# Reshaping a minibinder against a NADAR family protein

A proline sits in a surface loop of the target, a NADAR family protein from Bacteroidota, offering a small nonpolar ring at a site otherwise rich in lysine, arginine and methionine. The starting minibinder, 80 residues long, faces this site with two helices and the acidic loop between them.

Target sequence: MSIWFKKVKEEYGWMGNMAPYPIKFDGKVWLTSEALFQGMRYDVVGIKEIIRSEKSPMGAKMKAKKFKDQMVVVPMSAEDVENMRKCVRMKFDQHPELKKELMKTKGVFIYEDIGNRNGERHKFWGAKKISENEGDGQNMMGKILMELRDEYLME

Starting design: SEEEAYIEYLIEMYQDAREAYAEFASSISSSSNDDDDDDYYDYDDEDYLEDMQELMEWLQEELKKYGINEDDFDNFDDFF

A model of the two together, with the target as the first chain:
């Protein structure tokens, strides 16, 4: 059996970046891992603060879109992936109930379900479901979650 | 209290998501050929709208656990 997480309201929605779990980072509070991830793509403090000030992950993403010309991290690059690892780790480190739930998935493969979407970016971060145990995509989000889970299990 | 802070966090997120939804829906309605999906963005326009709606639904359900309903959402702007 594999886990296919997609929507915040579904059983595994807490795995996704839109889920409302605040992260403390560098003396500041970021309201979601999505907001922090978007903020990490910029080095100008003013832009980071505009993104952080949005109360929803969608607001944060929309603000980040406005400043795309000033992005200092190339999407889907090694640096972008490493930033996602950091955001995800901080989320689960700071929310022990989620850490426990993630550890309960030991031995289960995790996919970010992209539904019927076929874009290159969607297949980079997640996968299109072929069957219960097979996906078409790089599934970087699922890989990051499984890496973190395995690190927690070895502590 | 921690519970009051959590409720305020959820309400503010809901109100912001509702505003973002209305703003974004208006922007894509006024643009007939919105092909602004650069390689640097993670979501399509329709995905944004769907994700906003589902987040708002989740927030409503979560707030109901604390006895807060849609009518209460409109009143919270007066004090918070």

All structures and binding effects described here come from a prediction model, not from laboratory experiments. Each design adds mutations to the current lead, the best binder so far, and is compared with it.

## Design 1: D16H

D16H is predicted to be strongly advantageous. In the binder's first helix, D16 hydrogen-bonds to target S56 but lies near the like charge of target E54. Histidine gives up that bonding and keeps contact with target K55, so relief from repulsion may explain the gain. The pose also shifts: binder Y6 now hydrogen-bonds to the backbone of the loop proline, target P20, in place of binder Y9. This design becomes the current lead.

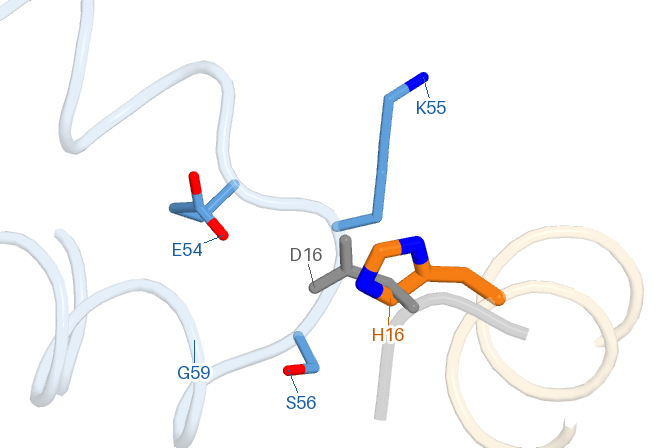
D16H near target E54, K55 and S56, with the old side chain in gray, the new one in orange and target residues in blue. Here and below, any dashes link polar atoms that lie close in one sampled model; the text follows the consensus of the predictions, so the two can differ.

## Design 2: Y9V, D39Y, Y41Q

With Y9V, D39Y and Y41Q, computed binding goes down sharply. Binder Y9 lies against target P20, P22 and L31 and bonds to the backbone there, whereas valine only grazes L31. In the binder's loop, Q41 loses the tyrosine's hold on target A64, K65, K68 and M71. Position 39 stays peripheral, making the two lost rings the likelier causes.

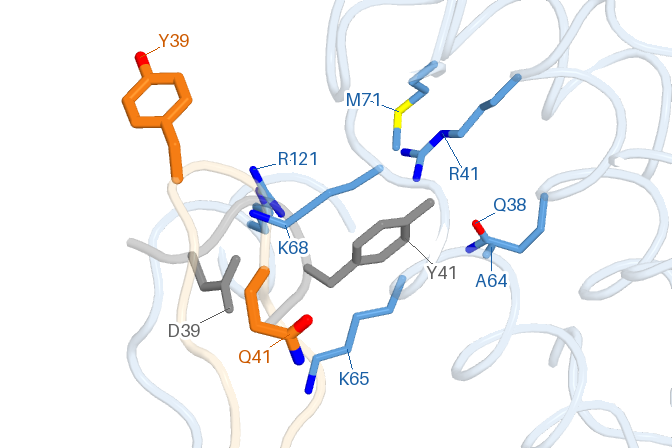
Y41Q and D39Y, with target A64, K65, K68, M71 and R121.

## Design 3: M52R

M52R comes out far behind in the prediction. M52, in the binder's second helix, rests against target S56 and M58. With arginine the model finds no reliable binding arrangement, perhaps because a positive charge suits neither the neighboring methionine nor the basic site.

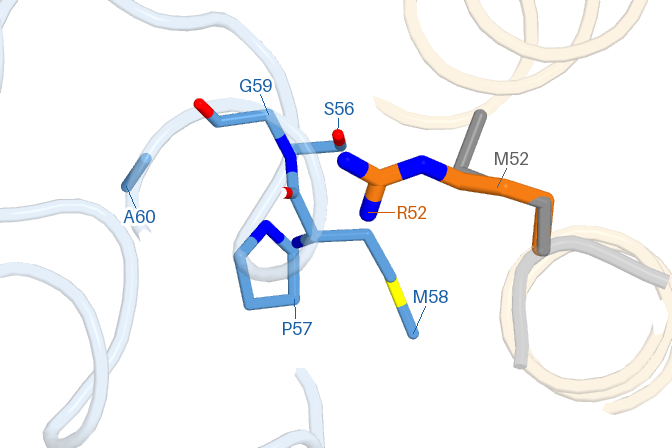
M52R, overlaid on the lead's pose, beside target S56, P57 and M58.

## Design 4: D47N, D51I, E57K

Together, D47N, D51I and E57K are predicted to be severely damaging, leaving the binder's placement uncertain. In the lead, these second-helix acids form salt bridges with target R117, K7 and K9, respectively. Losing them all while adding a lysine plausibly spoils the charge match, though no single mutation can be blamed.

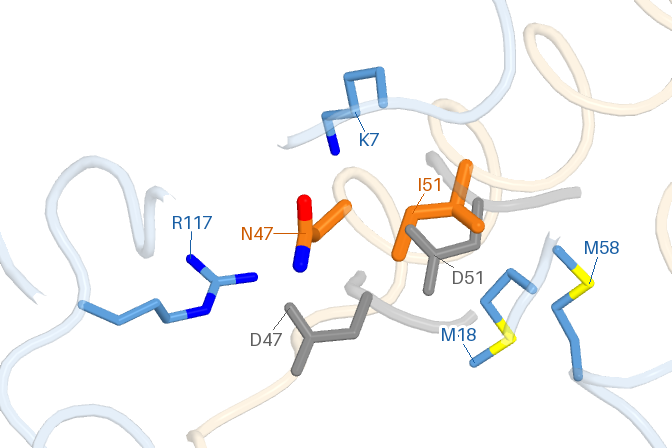
D51I and D47N, overlaid on the lead's pose, near target K7, M58 and R117.

## Design 5: H16W, D42T, E54Y

Combining H16W, D42T and E54Y sends computed binding steeply down, and no dependable complex emerges. In the lead, binder H16 touches target K55, D42 meets target H122, and binder E54 pairs with target K9. Added bulk and lost negative charge are both possible causes.

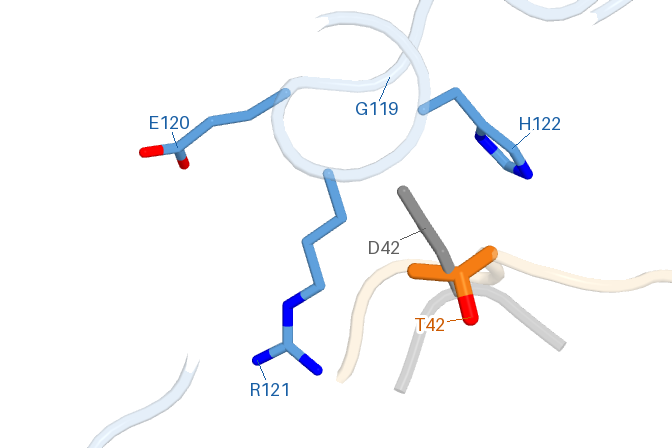
D42T, overlaid on the lead's pose, by target E120, R121 and H122.

## Design 6: Y48D

Y48D is predicted to do major damage. The binder's second-helix tyrosine covers target M58 and M62, and without it the model cannot settle on a pose. Even on a basic target, a small charged group seems a poor substitute for a ring against methionines.

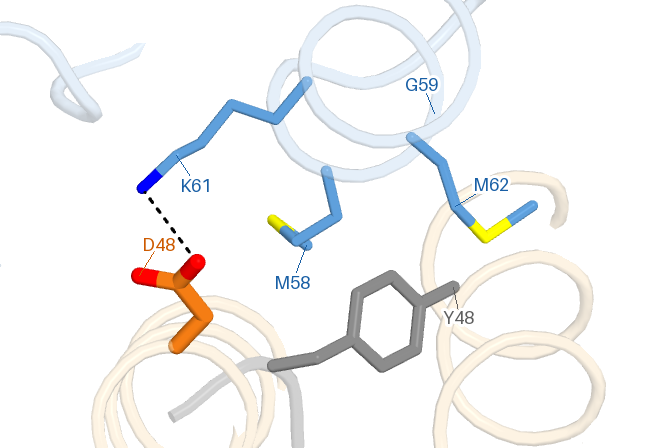
Y48D beside target M58, K61 and M62.

## Design 7: D39E

D39E is predicted to be tolerated. The binder's loop aspartate only brushes target R121, and the longer glutamate brushes both E120 and R121. The charge is unchanged and the position stays marginal, so the lead keeps D39.

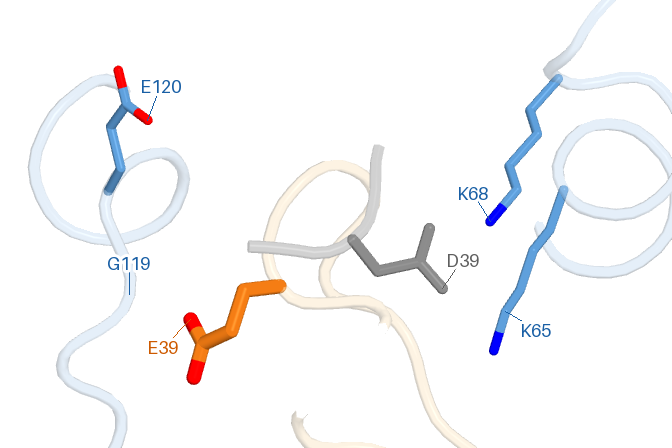
D39E near target K65, K68 and E120.

## Design 8: D42S, L55I, L59W

The design carrying D42S, L55I and L59W falls far behind in the prediction, with no trustworthy placement. In the lead, binder L55 fits against target P20 and M58, L59 skims P20, and D42 touches target H122. Reshaping the second helix may crowd the proline, although the serine could also contribute.

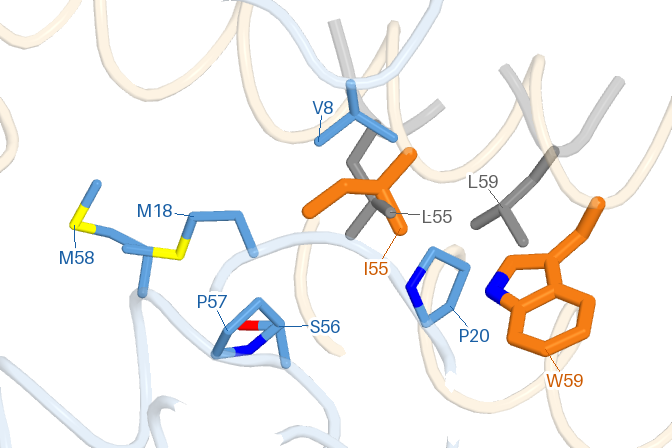
L55I and L59W around target P20, P57 and M58.

## Design 9: D42E

D42E leaves computed binding essentially level. The binder's loop aspartate touches target H122, while glutamate also reaches R121 and hydrogen-bonds to the backbone of both. These extra contacts bring no clear gain, for reasons the structure does not reveal, and D42 stays.

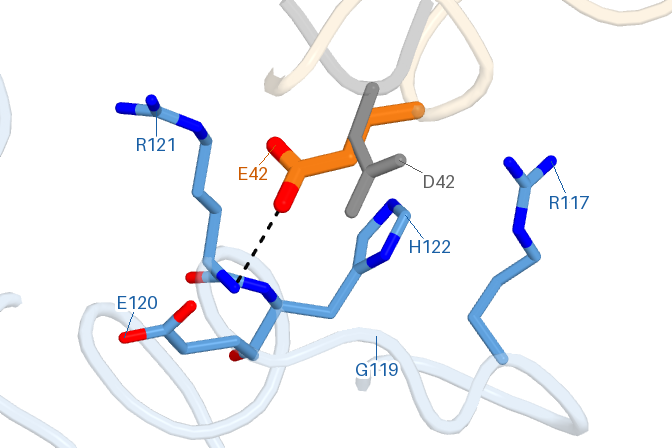
D42E alongside target R121 and H122.

## Design 10: H16E, D44Q, E57W

H16E, D44Q and E57W are predicted to be highly damaging as a group, and the pose becomes unreliable. Glutamate at binder position 16 may restore the repulsion from target E54. The design also removes binder E57's salt bridge to target K9 and neutralizes D44, at the fringe of target K65, so the cause remains open.

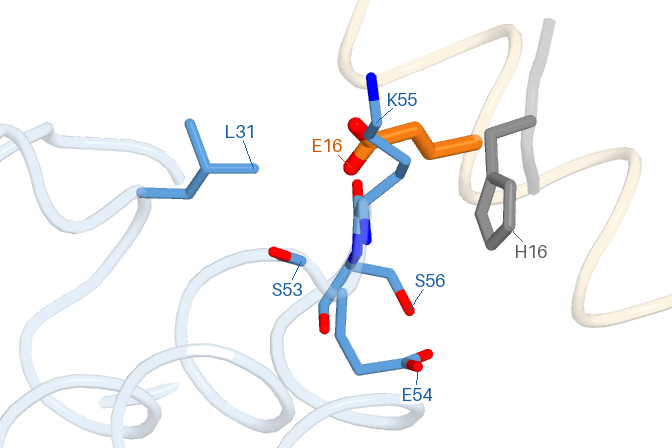
H16E, overlaid on the lead's pose, near target E54, K55 and S56.

## Design 11: L55F

With L55F, computed binding drops a long way. Phenylalanine keeps the leucine's contacts with target P20 and M58 and adds P57. However, binder Y6 loses its hold on target P20 and P22, and binder Y9 its bond to the target Y21 backbone. The larger ring apparently fits at the first helix's expense.

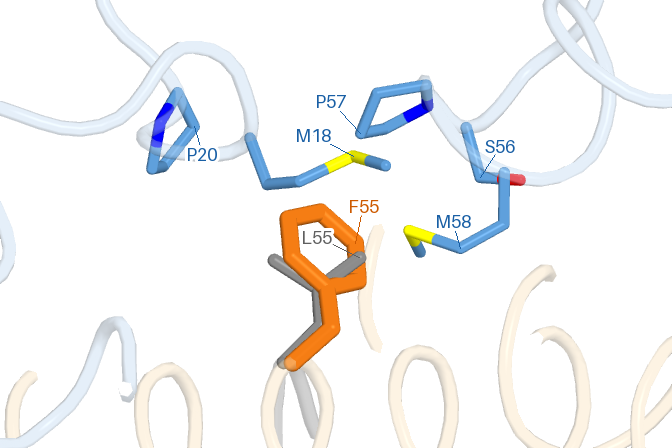
L55F among target P20, P57 and M58.

## Design 12: Y41K, Y48F, W58Y

Y41K, Y48F and W58Y together come out well behind in the prediction. Binder F48 and Y58 keep the contacts of the rings they replace. K41 abandons the target patch from A64 to M71 for a backbone bond with H122, the pose shifts, and binder Y6 lets go of target P20. Lysine in place of a ring among target lysines is the main suspect, though it is not tested alone.

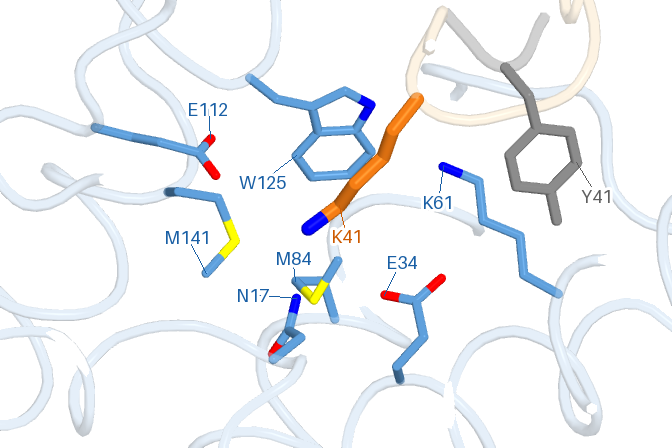
Y41K, with the earlier binder overlaid on this design's pose, near target N17, E34 and K61.

## Design 13: L10F

L10F is predicted to be very damaging. In the binder's first helix, leucine hardly reaches target P20, whereas phenylalanine sits against it. Binder Y6 leaves P20 and P22 for target H95, and binder Y9 loses its bond to target Y21. As with L55F, extra bulk near the proline seems to displace more valuable contacts.

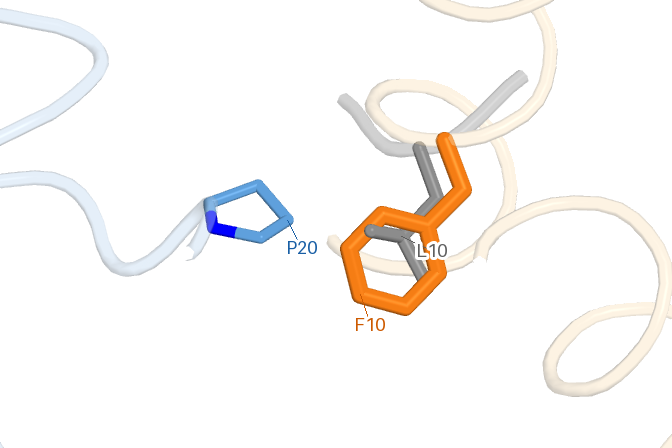
L10F next to target P20.

## Design 14: D44E, D47H, E57D

D44E, D47H and E57D push computed binding far down and leave the docking unresolved. Histidine removes the acid that pairs binder D47 with target R117. The other mutations keep their charge but alter their reach toward target K65 and K9. The lost acid is a plausible but unproven cause.

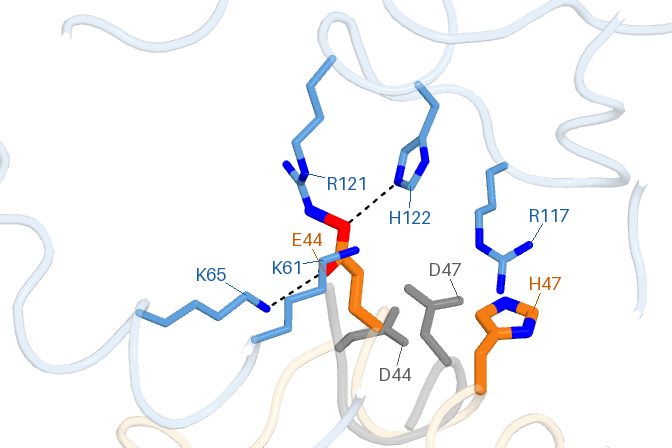
D44E and D47H near target K65, R117 and R121.

## Design 15: Y6K, Y41F, Y43D

Y6K, Y41F and Y43D are predicted to be heavily damaging in combination, and the model cannot place the binder securely. Y6K removes the ring beside target P22 and its bond to P20. Y43D removes a loop ring lying against target M18, K61 and M62. Y41F deletes only the hydroxyl bonded to target A64, making it chemically the mildest suspect.

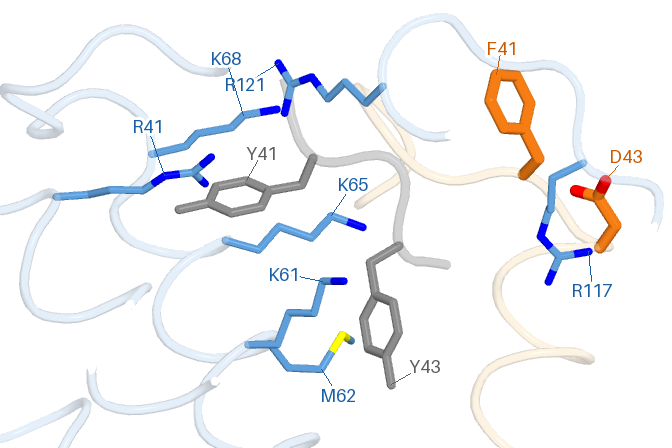
Y41F and Y43D, overlaid on the lead's pose, with target K61, M62, K65 and K68.

## Design 16: Y40E, Y41F, E54D

With Y40E, Y41F and E54D, computed binding goes up. Binder position 40 moves from target M71 and P75 to R121, where an acid suits the positive charge. F41 loses the hydrogen bond to target A64 but retains the ring's other contacts. The shorter D54 trades a salt bridge with target K9 for hydrogen bonds to the V8 and K9 backbone. Their individual shares are unknown, and all three enter the current lead.

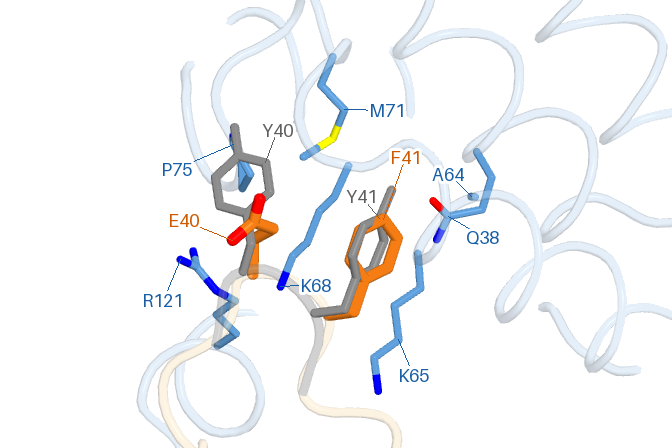
Y41F and Y40E with target A64, K68, M71, P75 and R121.

## Design 17: W58Y

W58Y, this time alone, is predicted to be tolerated. Tyrosine covers target V8, K9 and P20 as tryptophan does, while binder L10 and L59 take over from L55 against the proline. Either ring appears adequate, which points to the other mutations in design 12. The lead retains W58.

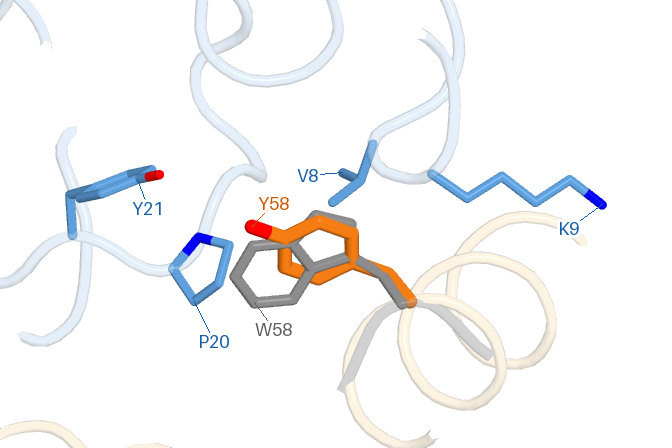
W58Y against target V8, K9 and P20.

## Design 18: E57L

E57L comes out about even in the prediction. Leucine cannot form the binder's salt bridge with target K9 but still lies along that lysine. The bridge seems dispensable here, perhaps because water weakens surface charge pairs. The mutation is not carried forward.

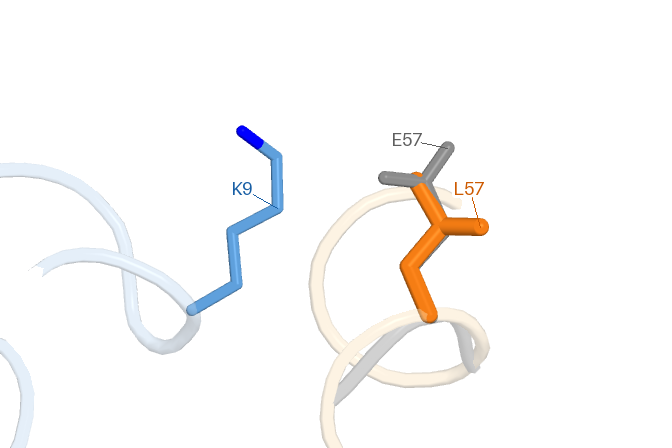
E57L beside target K9.

## Design 19: E12Q, W58Y, E61Q

E12Q, W58Y and E61Q produce no clear change in computed binding. Binder Q12 loses the salt bridge to target K55, Q61 only skims target K9, and Y58 preserves the tryptophan's contacts. These two acids appear nonessential, and the current lead stands.

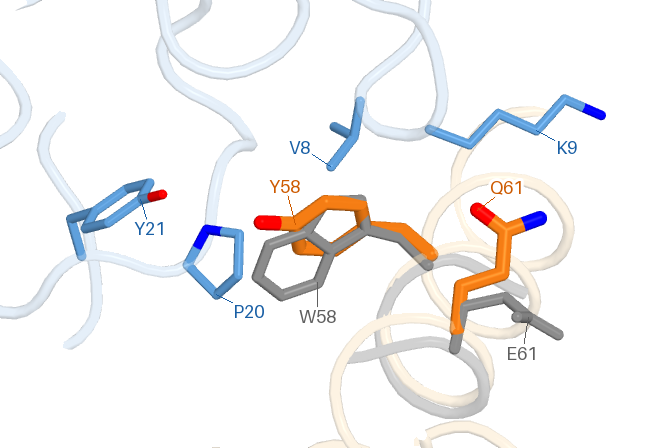
W58Y and E61Q near target V8, K9 and P20.

## What the target wants from a binder

The best design overall is design 16, carrying D16H, Y40E, Y41F and E54D. It comes out far ahead of the start in the prediction, with a confidently modelled interface.

Final design: SEEEAYIEYLIEMYQHAREAYAEFASSISSSSNDDDDDDEFDYDDEDYLEDMQDLMEWLQEELKKYGINEDDFDNFDDFF

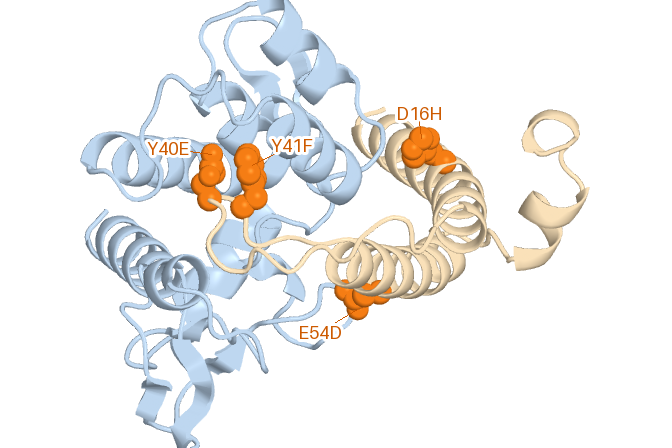
The final complex, with the target in pale blue, the binder in pale orange and side chains that differ from the start as orange spheres.

The predictions favor a closely fitted nonpolar surface around target P20. Binder Y6 and Y9 supply rings and hydrogen bonds to the target's backbone, and position 58 accepts tryptophan or tyrosine. Binder positions 10 and 55 do better with leucine than with phenylalanine, even though the larger side chain adds contact.

Against target M58 and M62, the predictions favor binder Y48 and M52 over the charged replacements tried. The binder's loop appears to need rings at 41 and 43, although that evidence comes from combined mutations, and the hydroxyl at 41 is dispensable.

Negative charge is favored selectively. The best design keeps binder D47 and D51 and has E40 by target R121 and D54 by the target's V8 and K9 backbone, while the acids at 12, 57 and 61 appear optional. At binder position 16, near target E54, histidine is preferred to aspartate. The predictions argue against an acid there, against stripping several acids from the second helix at once, and against extra bulk around the proline.